# Side-chain requirements of a minibinder against an Asp23/Gls24 family protein

The starting design is a 79-residue helical minibinder that lies across both helices and strands of its target, an Asp23/Gls24 family envelope stress response protein.

Target sequence: MNKGLINNNFGQVRISGEVIAMYAGLQAVECFGIVGMAAINMRDGLVRLLKRDSLSKGISVNIIDNKVSIDFHVIVSYGVSIMAVSDNLMTSVKYKVEKFSGMQVDKINVFVEGVRVID

Starting design: SSEELLEAMFQELLDMPEEELERFLEGGEDGELDDEEPMIIIQFAMLMVPQFGGSPAFDPARVRMLRRVLLRAYRRLNQ

The two are predicted to dock like this:
């Protein structure tokens, strides 16, 4: 089951895990030391959401009992503390996703798939 | 920043004429969106409205139009 249920000004709304993955991807791009999650293009509006692979690539979201679990597969920049990047990602994404979605984030896992040198 | 990107995306929705927005949210006419993509976009936008819709940076009449169109599209696709 990969949909959450919230009540807001629109009434009762079902929210898919893919929506959460897109939002989480956007927040992850801002985290220090993360250089690529899906070659995310930050310049355009919702038309570019049709390329959801660019925002949610490497992100898996599972919603069980209206609680959100997020797995990140990231590539970090050379010389950055992996622990610090992971901690920042977990803390920032949890708060922002809870605020945006209205659902509780139960767990965030971070899997470092590689390291890149950047300018 | 991500907030700046989200604001730009929100403004792009606000700038669409109502008829064009309705066609976009219904998946377009040439199959550009597959079966699930319109609902994902609708749901994402429905979360952006409470986050940004009260900001003085955005025209409240356009926000009301966007809210109305989103709710109509959501209800249609959930039938």
């Amino acid at each position: 089951m990969n949909k959450g249920l919230i009540n807001n000004n629109f009434g009762q709304v079902r929210i898919s895990g893919e929506v959460i993955a897109m939002y989480a991807g956007l927040q992850a791009v801002e985290c220090f030391g993360i250089v690529g999650m899906a070659a995310i293009n930050m310049r355009d509006g919702l038309v570019r959401l049709l390329k959801r692979d660019s925002l949610s690539k490497g992100i898996s979201v599972n919603i069980i009992d209206n609680k959100v679990s997020i797995d990140f597969h990231v590539i970090v920049s050379y010389g950055v503390s992996i622990m610090a990047v992971s901690d920042n990602l977990m803390t920032s994404v949890k708060y922002k996703v809870e605020k945006f979605s209205g659902m509780q984030v139960d767990k965030i896992n971070v899997f470092v798939e590689g390291v890149r040198v950047i300018d | 920043s991500s907030e700046e990107l989200l604001e730009a995306m929100f403004q792009e929705l606000l700038d669409m004429p109502e008829e064009e927005l309705e066609r976009f949210l219904e998946g377009g006419e040439d199959g550009e969106l597959d079966d699930e993509e319109p609902m994902i976009i609708i749901q994402f936008a429905m979360l952006m409205v409470p986050q940004f819709g009260g900001s003085p940076a955005f025209d409240p009449a356009r926000v009301r139009m966007l809210r109305r169109v989103l709710l109509r599209a959501y209800r249609r696709l959930n039938q």

The binder's third helix forms the centre of the interface, setting I40, F44, M46, L47 and M48 against a largely hydrophobic surface that includes target V13, I15, V19, M22, Y23, L46 and F100. Its first helix runs along target Y23, L26 and E30, while its fourth covers target F10 and V13.

All structures are computed, and statements about binding rest on assessments of those predicted interfaces, not on measurement. Each variant is built from and compared with the reference, the best design so far. Mutations always refer to the binder.

## 1. R67F

R67F, in the fourth helix, is predicted to weaken binding greatly. The arginine hydrogen-bonds to the backbone of target N9 and rests against target F10, whereas the variant has no reliable placement on the target. Phenylalanine cannot donate that bond, and its rigid ring may fit poorly here.

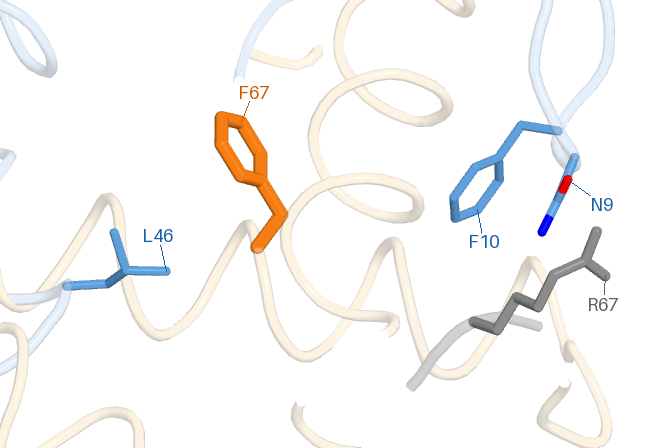
R67F laid onto the earlier pose near target N9 and F10, with the old side chain in gray, the new one in orange and target residues in blue. In every panel, a dashed line is a polar contact in that particular model; the discussion ignores those that don't recur across predictions.

## 2. E36S, E37Y and L47R

These third-helix mutations together are expected to reduce affinity sharply, and the complex cannot be modelled with confidence. In the reference, binder E36 has no consistent partner, E37 forms a salt bridge with target R52, and L47 lies against target I15 and F100. A charge in that hydrophobic site is a plausible cause, although the loss of the acid may also contribute.

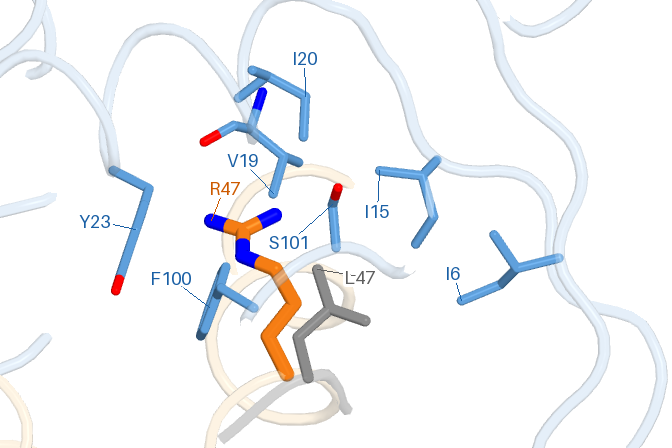
L47R laid onto the earlier pose, among target I15, V19, F100 and S101.

## 3. F24Y and Q51N

The variant combining F24Y in the second helix with Q51N in the third is expected to be a stronger binder. Binder F24 only grazes target L46 and V47, but the tyrosine settles against V47. Likewise, binder Q51 hardly reaches target F100, whereas the shorter asparagine contacts it and hydrogen-bonds to its backbone, presumably because its amide is better placed. Binder L47 also gains target S101, while F44 loses target L49. Either mutation could account for the gain, and both enter the reference.

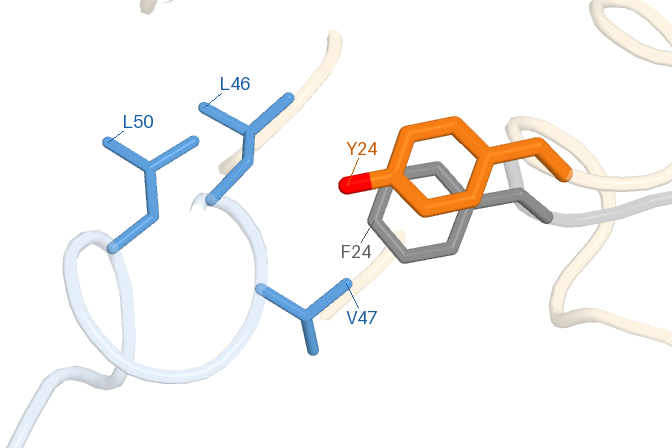
F24Y beside target L46, V47 and L50.

## 4. M9F, F44L and N51G

Predicted binding is much weaker with M9F, F44L and N51G, and no dependable pose emerges. Binder M9 in the first helix had contacted target L46 and L49, F44 had spanned target V19, M22, Y23 and F100, and N51 had bonded to the F100 backbone. Leucine may underfill the F44 site and glycine removes the amide, but the effects cannot be separated.

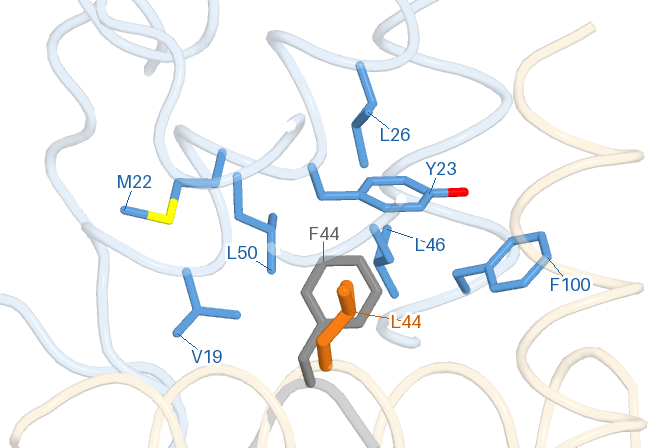
F44L amid target V19, M22, Y23 and F100.

## 5. L5V

L5V, in the first helix, is expected to enhance affinity. Both leucine and valine touch target M42, so the contacts do not explain the gain, though a smaller hydrophobic group may sit more easily against this loop. The mutation is carried forward.

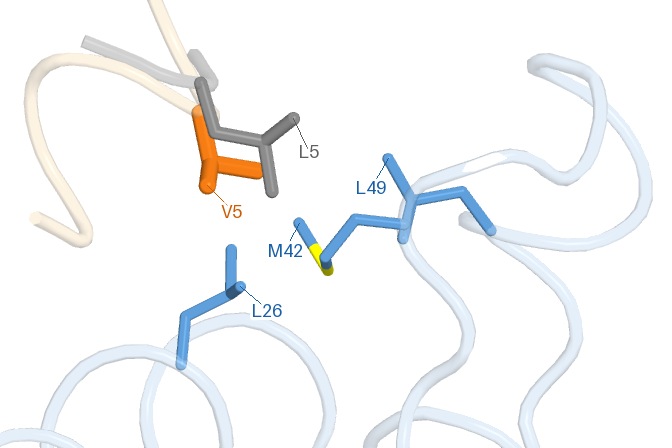
L5V near target L26, M42 and L49.

## 6. R67Q

Introduced alone, R67Q is predicted to weaken binding. Glutamine preserves both the hydrogen bond to the target N9 backbone and the contact with target F10. The difference may therefore lie in arginine's length or charge, but the contacts offer no explanation.

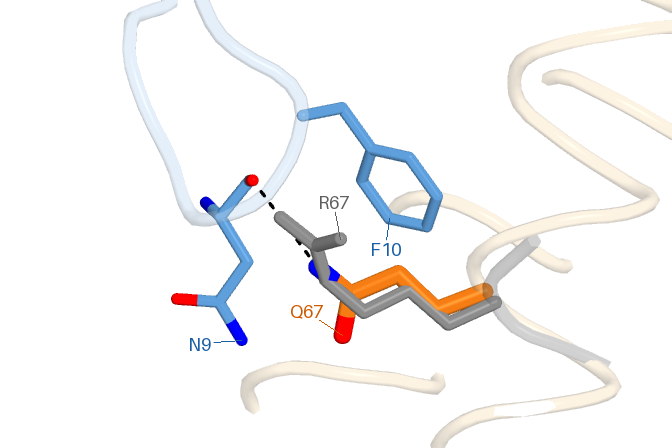
R67Q next to target N9 and F10.

## 7. L47E

The L47E variant is expected to be a far weaker binder. The leucine nestles among target I15, F100 and S101, and with glutamate the binder finds no convincing position. Burying a carboxylate costs it its surrounding water, which probably explains the result and is consistent with the arginine in variant 2.

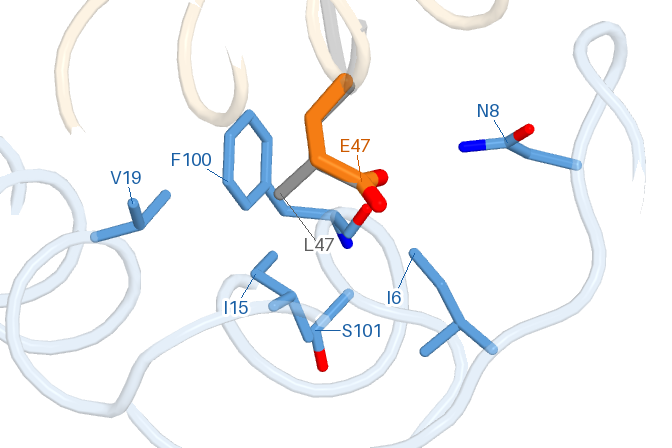
L47E among target I15, V19, F100 and S101.

## 8. M46K

M46K, also in the third helix, is expected to reduce affinity severely. The methionine lies across target F10 and V13, while the lysine variant's binding mode is uncertain. Both side chains are long and flexible, so the likely problem is a charge facing nonpolar partners.

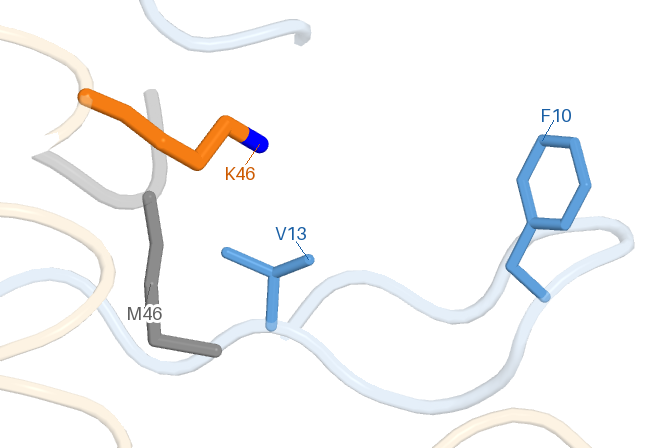
M46K facing target F10 and V13.

## 9. E12D, E29P and F52Y

Together, E12D, E29P and F52Y are predicted to strengthen binding. In the first helix, binder residue 12 trades contact with target L46 for a faint one with target M42. Loop residue 29, previously unengaged, meets target V47 as proline, and the new tyrosine in the third helix brushes target F100. Binder M9, E32 and E37 gain contacts with target G45, V47 and L50, respectively. Proline may steady the loop against the target, although its share is not isolated. All three mutations join the reference.

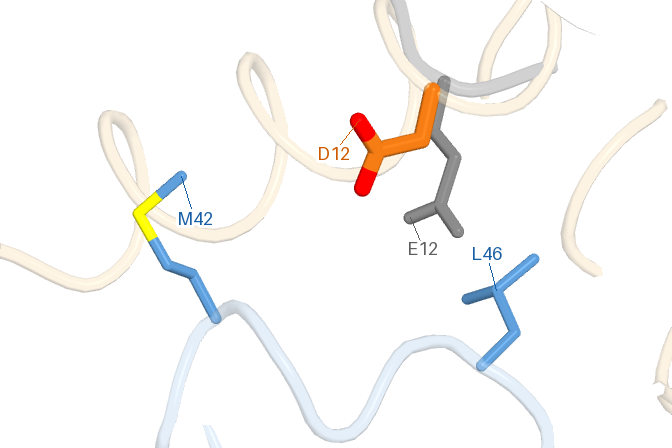
E12D near target M42 and L46.

## 10. G27T, I42V and R67Q

G27T, I42V and R67Q leave predicted affinity essentially unchanged, and the reference stands. Binder positions 27, in a loop, and 42, in the third helix, make no lasting target contact before or after. Binder Q67 keeps target F10 but loses the bond to N9, while binder E37 gains contact with target K51. Why the penalty of variant 6 is absent is unclear.

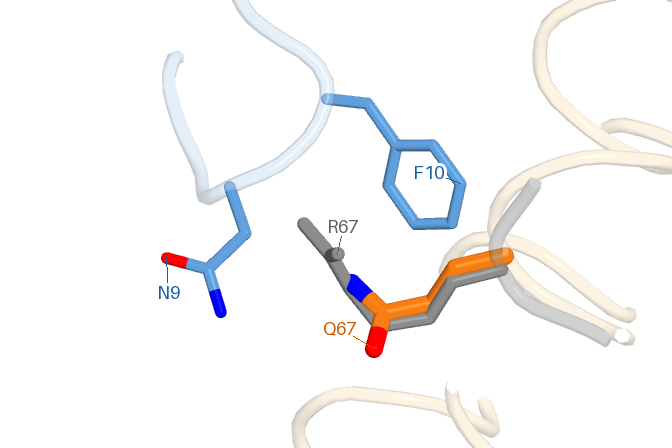
R67Q with target N9 and F10.

## 11. Y24I and D30T

Pairing Y24I with the loop mutation D30T is expected to reduce affinity. The isoleucine still touches target V47, and binder residue 30 remains unengaged. However, binder P29 and E32 lose V47 and M9 loses target G45, while binder L13, L33 and F44 gain target L46, K51 and L50, respectively. Either mutation may have shifted the loop away from V47.

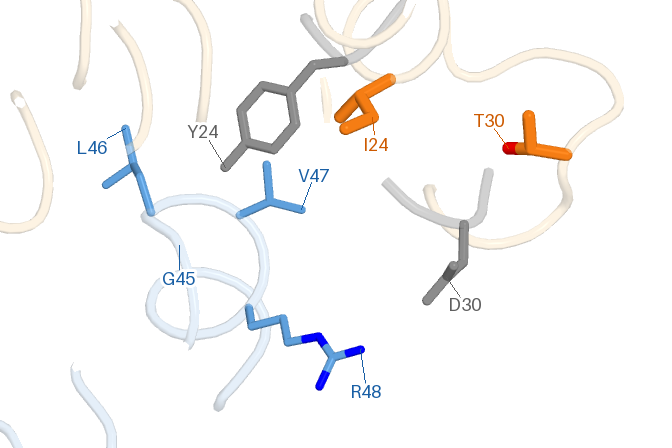
Y24I and D30T near target G45, L46, V47 and R48.

## 12. E32D and R67Q

With E32D and R67Q, the design is expected to be a weaker binder. The loop glutamate had leaned on target V47, whereas the shorter aspartate only skims target K51. Binder Q67 retains its contacts with target N9 and F10. Since R67Q is unfavourable alone in variant 6, the loss cannot be assigned to E32D.

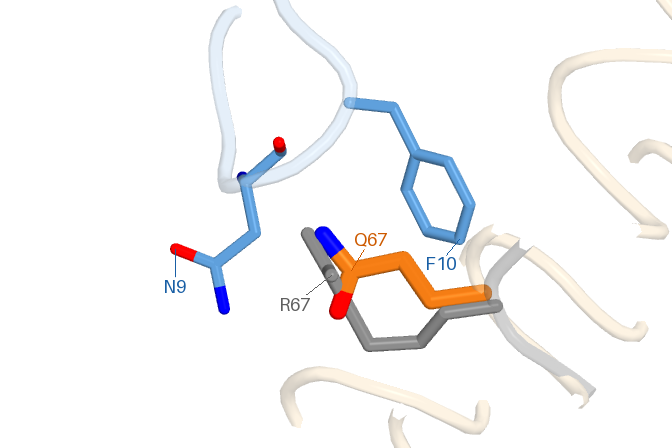
R67Q alongside target N9 and F10.

## 13. P50I and R67S

P50I and R67S are predicted to weaken binding. In the third helix, isoleucine turns the proline's marginal contact with target N8 and F10 into a full one, but serine at binder position 67 keeps only F10, losing the bond to N9. The first helix also changes partners: E3 bonds to target Y23, V5 meets target M42, and M9 exchanges target L46 for I40. The added contacts apparently do not offset what is lost.

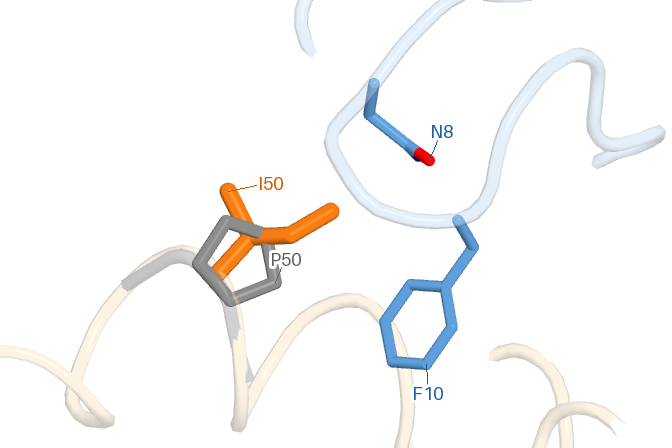
P50I beside target N8 and F10.

## 14. I41V, A57Q and L71T

No appreciable change in affinity is expected from I41V, A57Q and L71T, so none is retained. Shortening binder I41 in the third helix gives up target L46 and V47 but keeps L50. Loop position 57 stays unengaged, and the threonine in the fourth helix scarcely reaches target F10, which the leucine had covered. Binder S2 and P29 lose target L26 and V47, respectively, while a new hydrogen bond from the binder E32 backbone to target K51 may compensate.

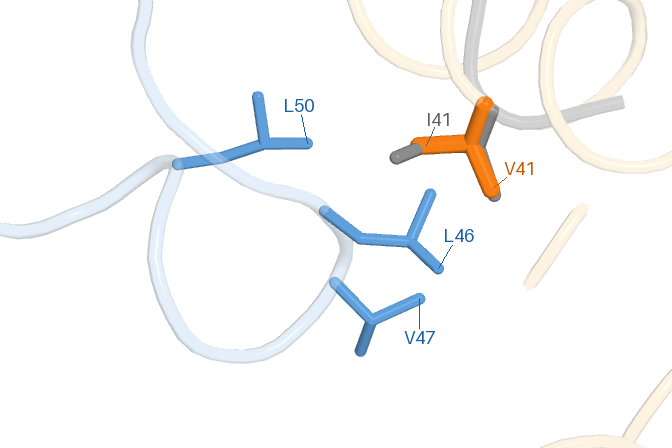
I41V near target L46, V47 and L50.

## 15. L71T

On its own, L71T is predicted to weaken binding substantially. Contact with target F10 again dwindles, although binder V5 picks up target M42. A short, polar side chain probably covers the aromatic ring poorly. Variant 14 tolerates the same mutation, however, so the cost appears to depend on context in a way the contacts do not resolve.

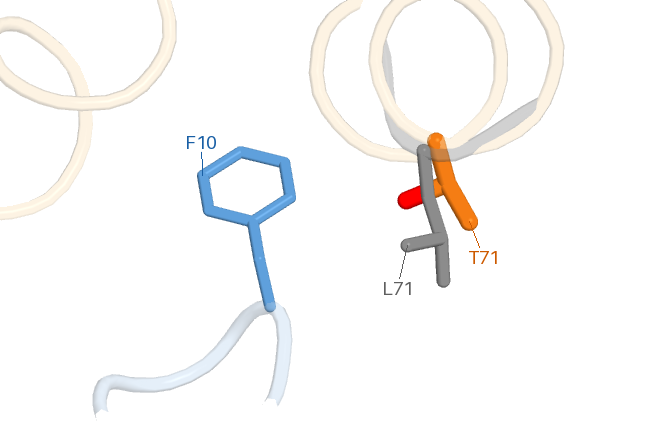
L71T facing target F10.

## 16. N51Q and Y52F

Restoring the starting residues through N51Q and Y52F is expected to reduce affinity. The glutamine loses the backbone hydrogen bond to target F100 and hardly touches it, and the phenylalanine lacks even the tyrosine's light contact there. Binder V5 gains target M42. The pattern mirrors variant 3 and suggests that amide placement matters, though Y52F may share the responsibility.

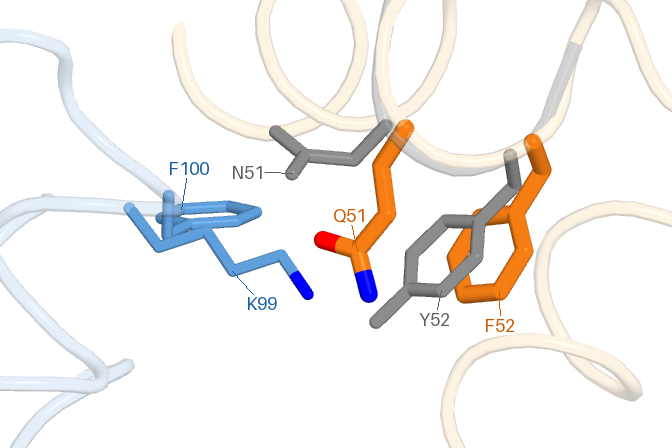
N51Q and Y52F near target K99 and F100.

## 17. Y24F and N51Q

Y24F with N51Q gives what is expected to be a much weaker binder. Binder F24 loses target V47, and Q51 merely grazes target K99 and F100, without the hydrogen bond. Binder P29 also loses V47, I41 loses target L46, and the salt bridge from E37 to target K51 disappears, while V5 gains target L26. The larger drop than in variant 16 hints that the Y24 hydroxyl helps to organise this region.

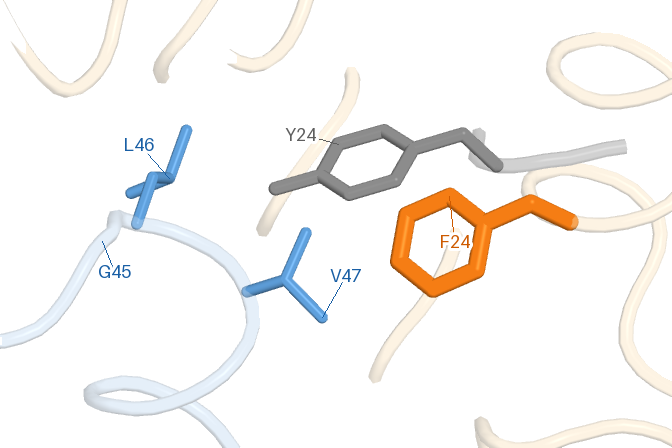
Y24F beside target G45, L46 and V47.

## 18. E32F and Y74V

A large reduction in affinity is expected from E32F and Y74V. Binder residue 32 loses target V47, as do Y24 and P29, and M9 loses target G45. In the fourth helix, Y74 had lain on target V13 and bonded to the R14 backbone; valine does neither and only brushes target F10. Binder Q43 adds interactions with target R14 and S16, apparently too little to offset losses on both flanks.

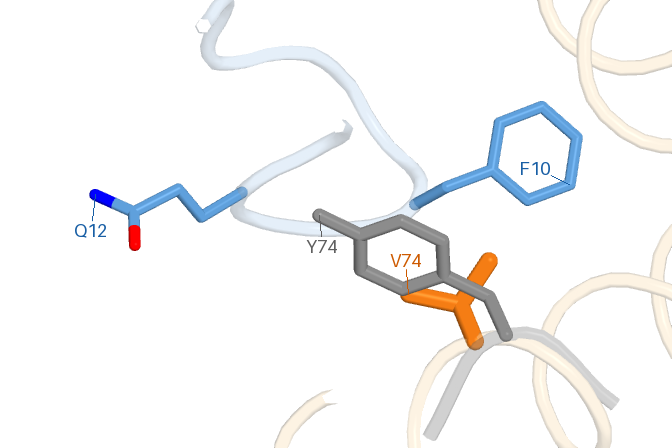
Y74V near target F10 and Q12, with the old binder laid onto the new pose.

## 19. P29G, I40L and L47F

P29G, I40L and L47F are predicted to weaken binding markedly. Binder residue 29 loses target V47, along with its neighbours E32 and L33. Binder L40 keeps target E18 and V19 but loses L50, as does binder E37. Binder F47 retains the leucine's partners and extends to target I6 and V13. A more flexible loop or crowding by the ring could be responsible, but no mutation is isolated.

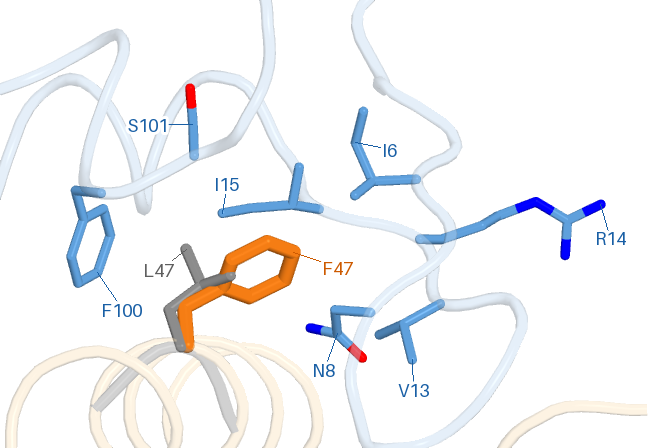
L47F among target I6, V13, I15, F100 and S101.

## What the target asks of a binder

The best design is variant 9, which carries L5V, E12D, F24Y, E29P, Q51N and F52Y. Its interface is modelled confidently, and it is expected to be a much stronger binder than the starting design.

Final design: SSEEVLEAMFQDLLDMPEEELERYLEGGPDGELDDEEPMIIIQFAMLMVPNYGGSPAFDPARVRMLRRVLLRAYRRLNQ

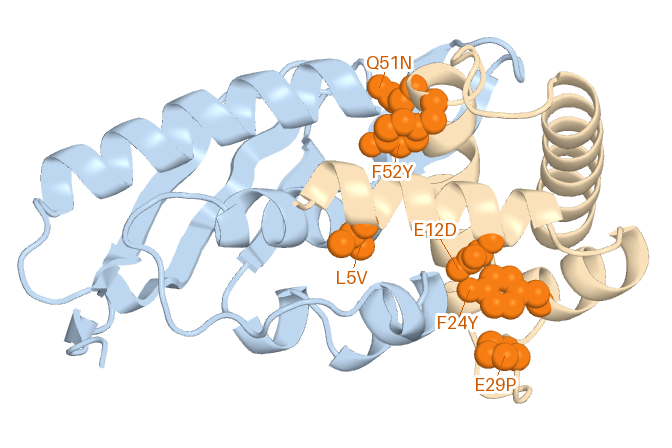
The final complex, with the target in pale blue, the binder in pale orange and side chains that differ from the start as orange spheres.

The predictions favour a hydrophobic centre on the binder's third helix: methionine at 46 against target F10 and V13, leucine at 47 against target I15 and F100, and, on less direct evidence, phenylalanine at 44 against target V19, M22 and Y23. At the edges, they favour side chains that reach the target backbone, with binder N51 bonding to target F100, R67 to target N9 and Y74 to target R14. Binder Q43 also bonds to this backbone, but is never varied.

Target F10 appears best covered with leucine at binder position 71, and target V47 by binder Y24 together with the loop bearing P29 and E32, although the evidence for these last three comes from combined mutations. At binder position 5, valine is preferred to leucine.

The predictions argue most clearly against charge at binder positions 46 and 47 and phenylalanine at 67. They also caution against shortening the side chains at 67, 71 and 74, and against changes that draw the binder's loop off target V47. Extra contacts, such as those of binder I50 or F47, are not enough in themselves to improve predicted binding.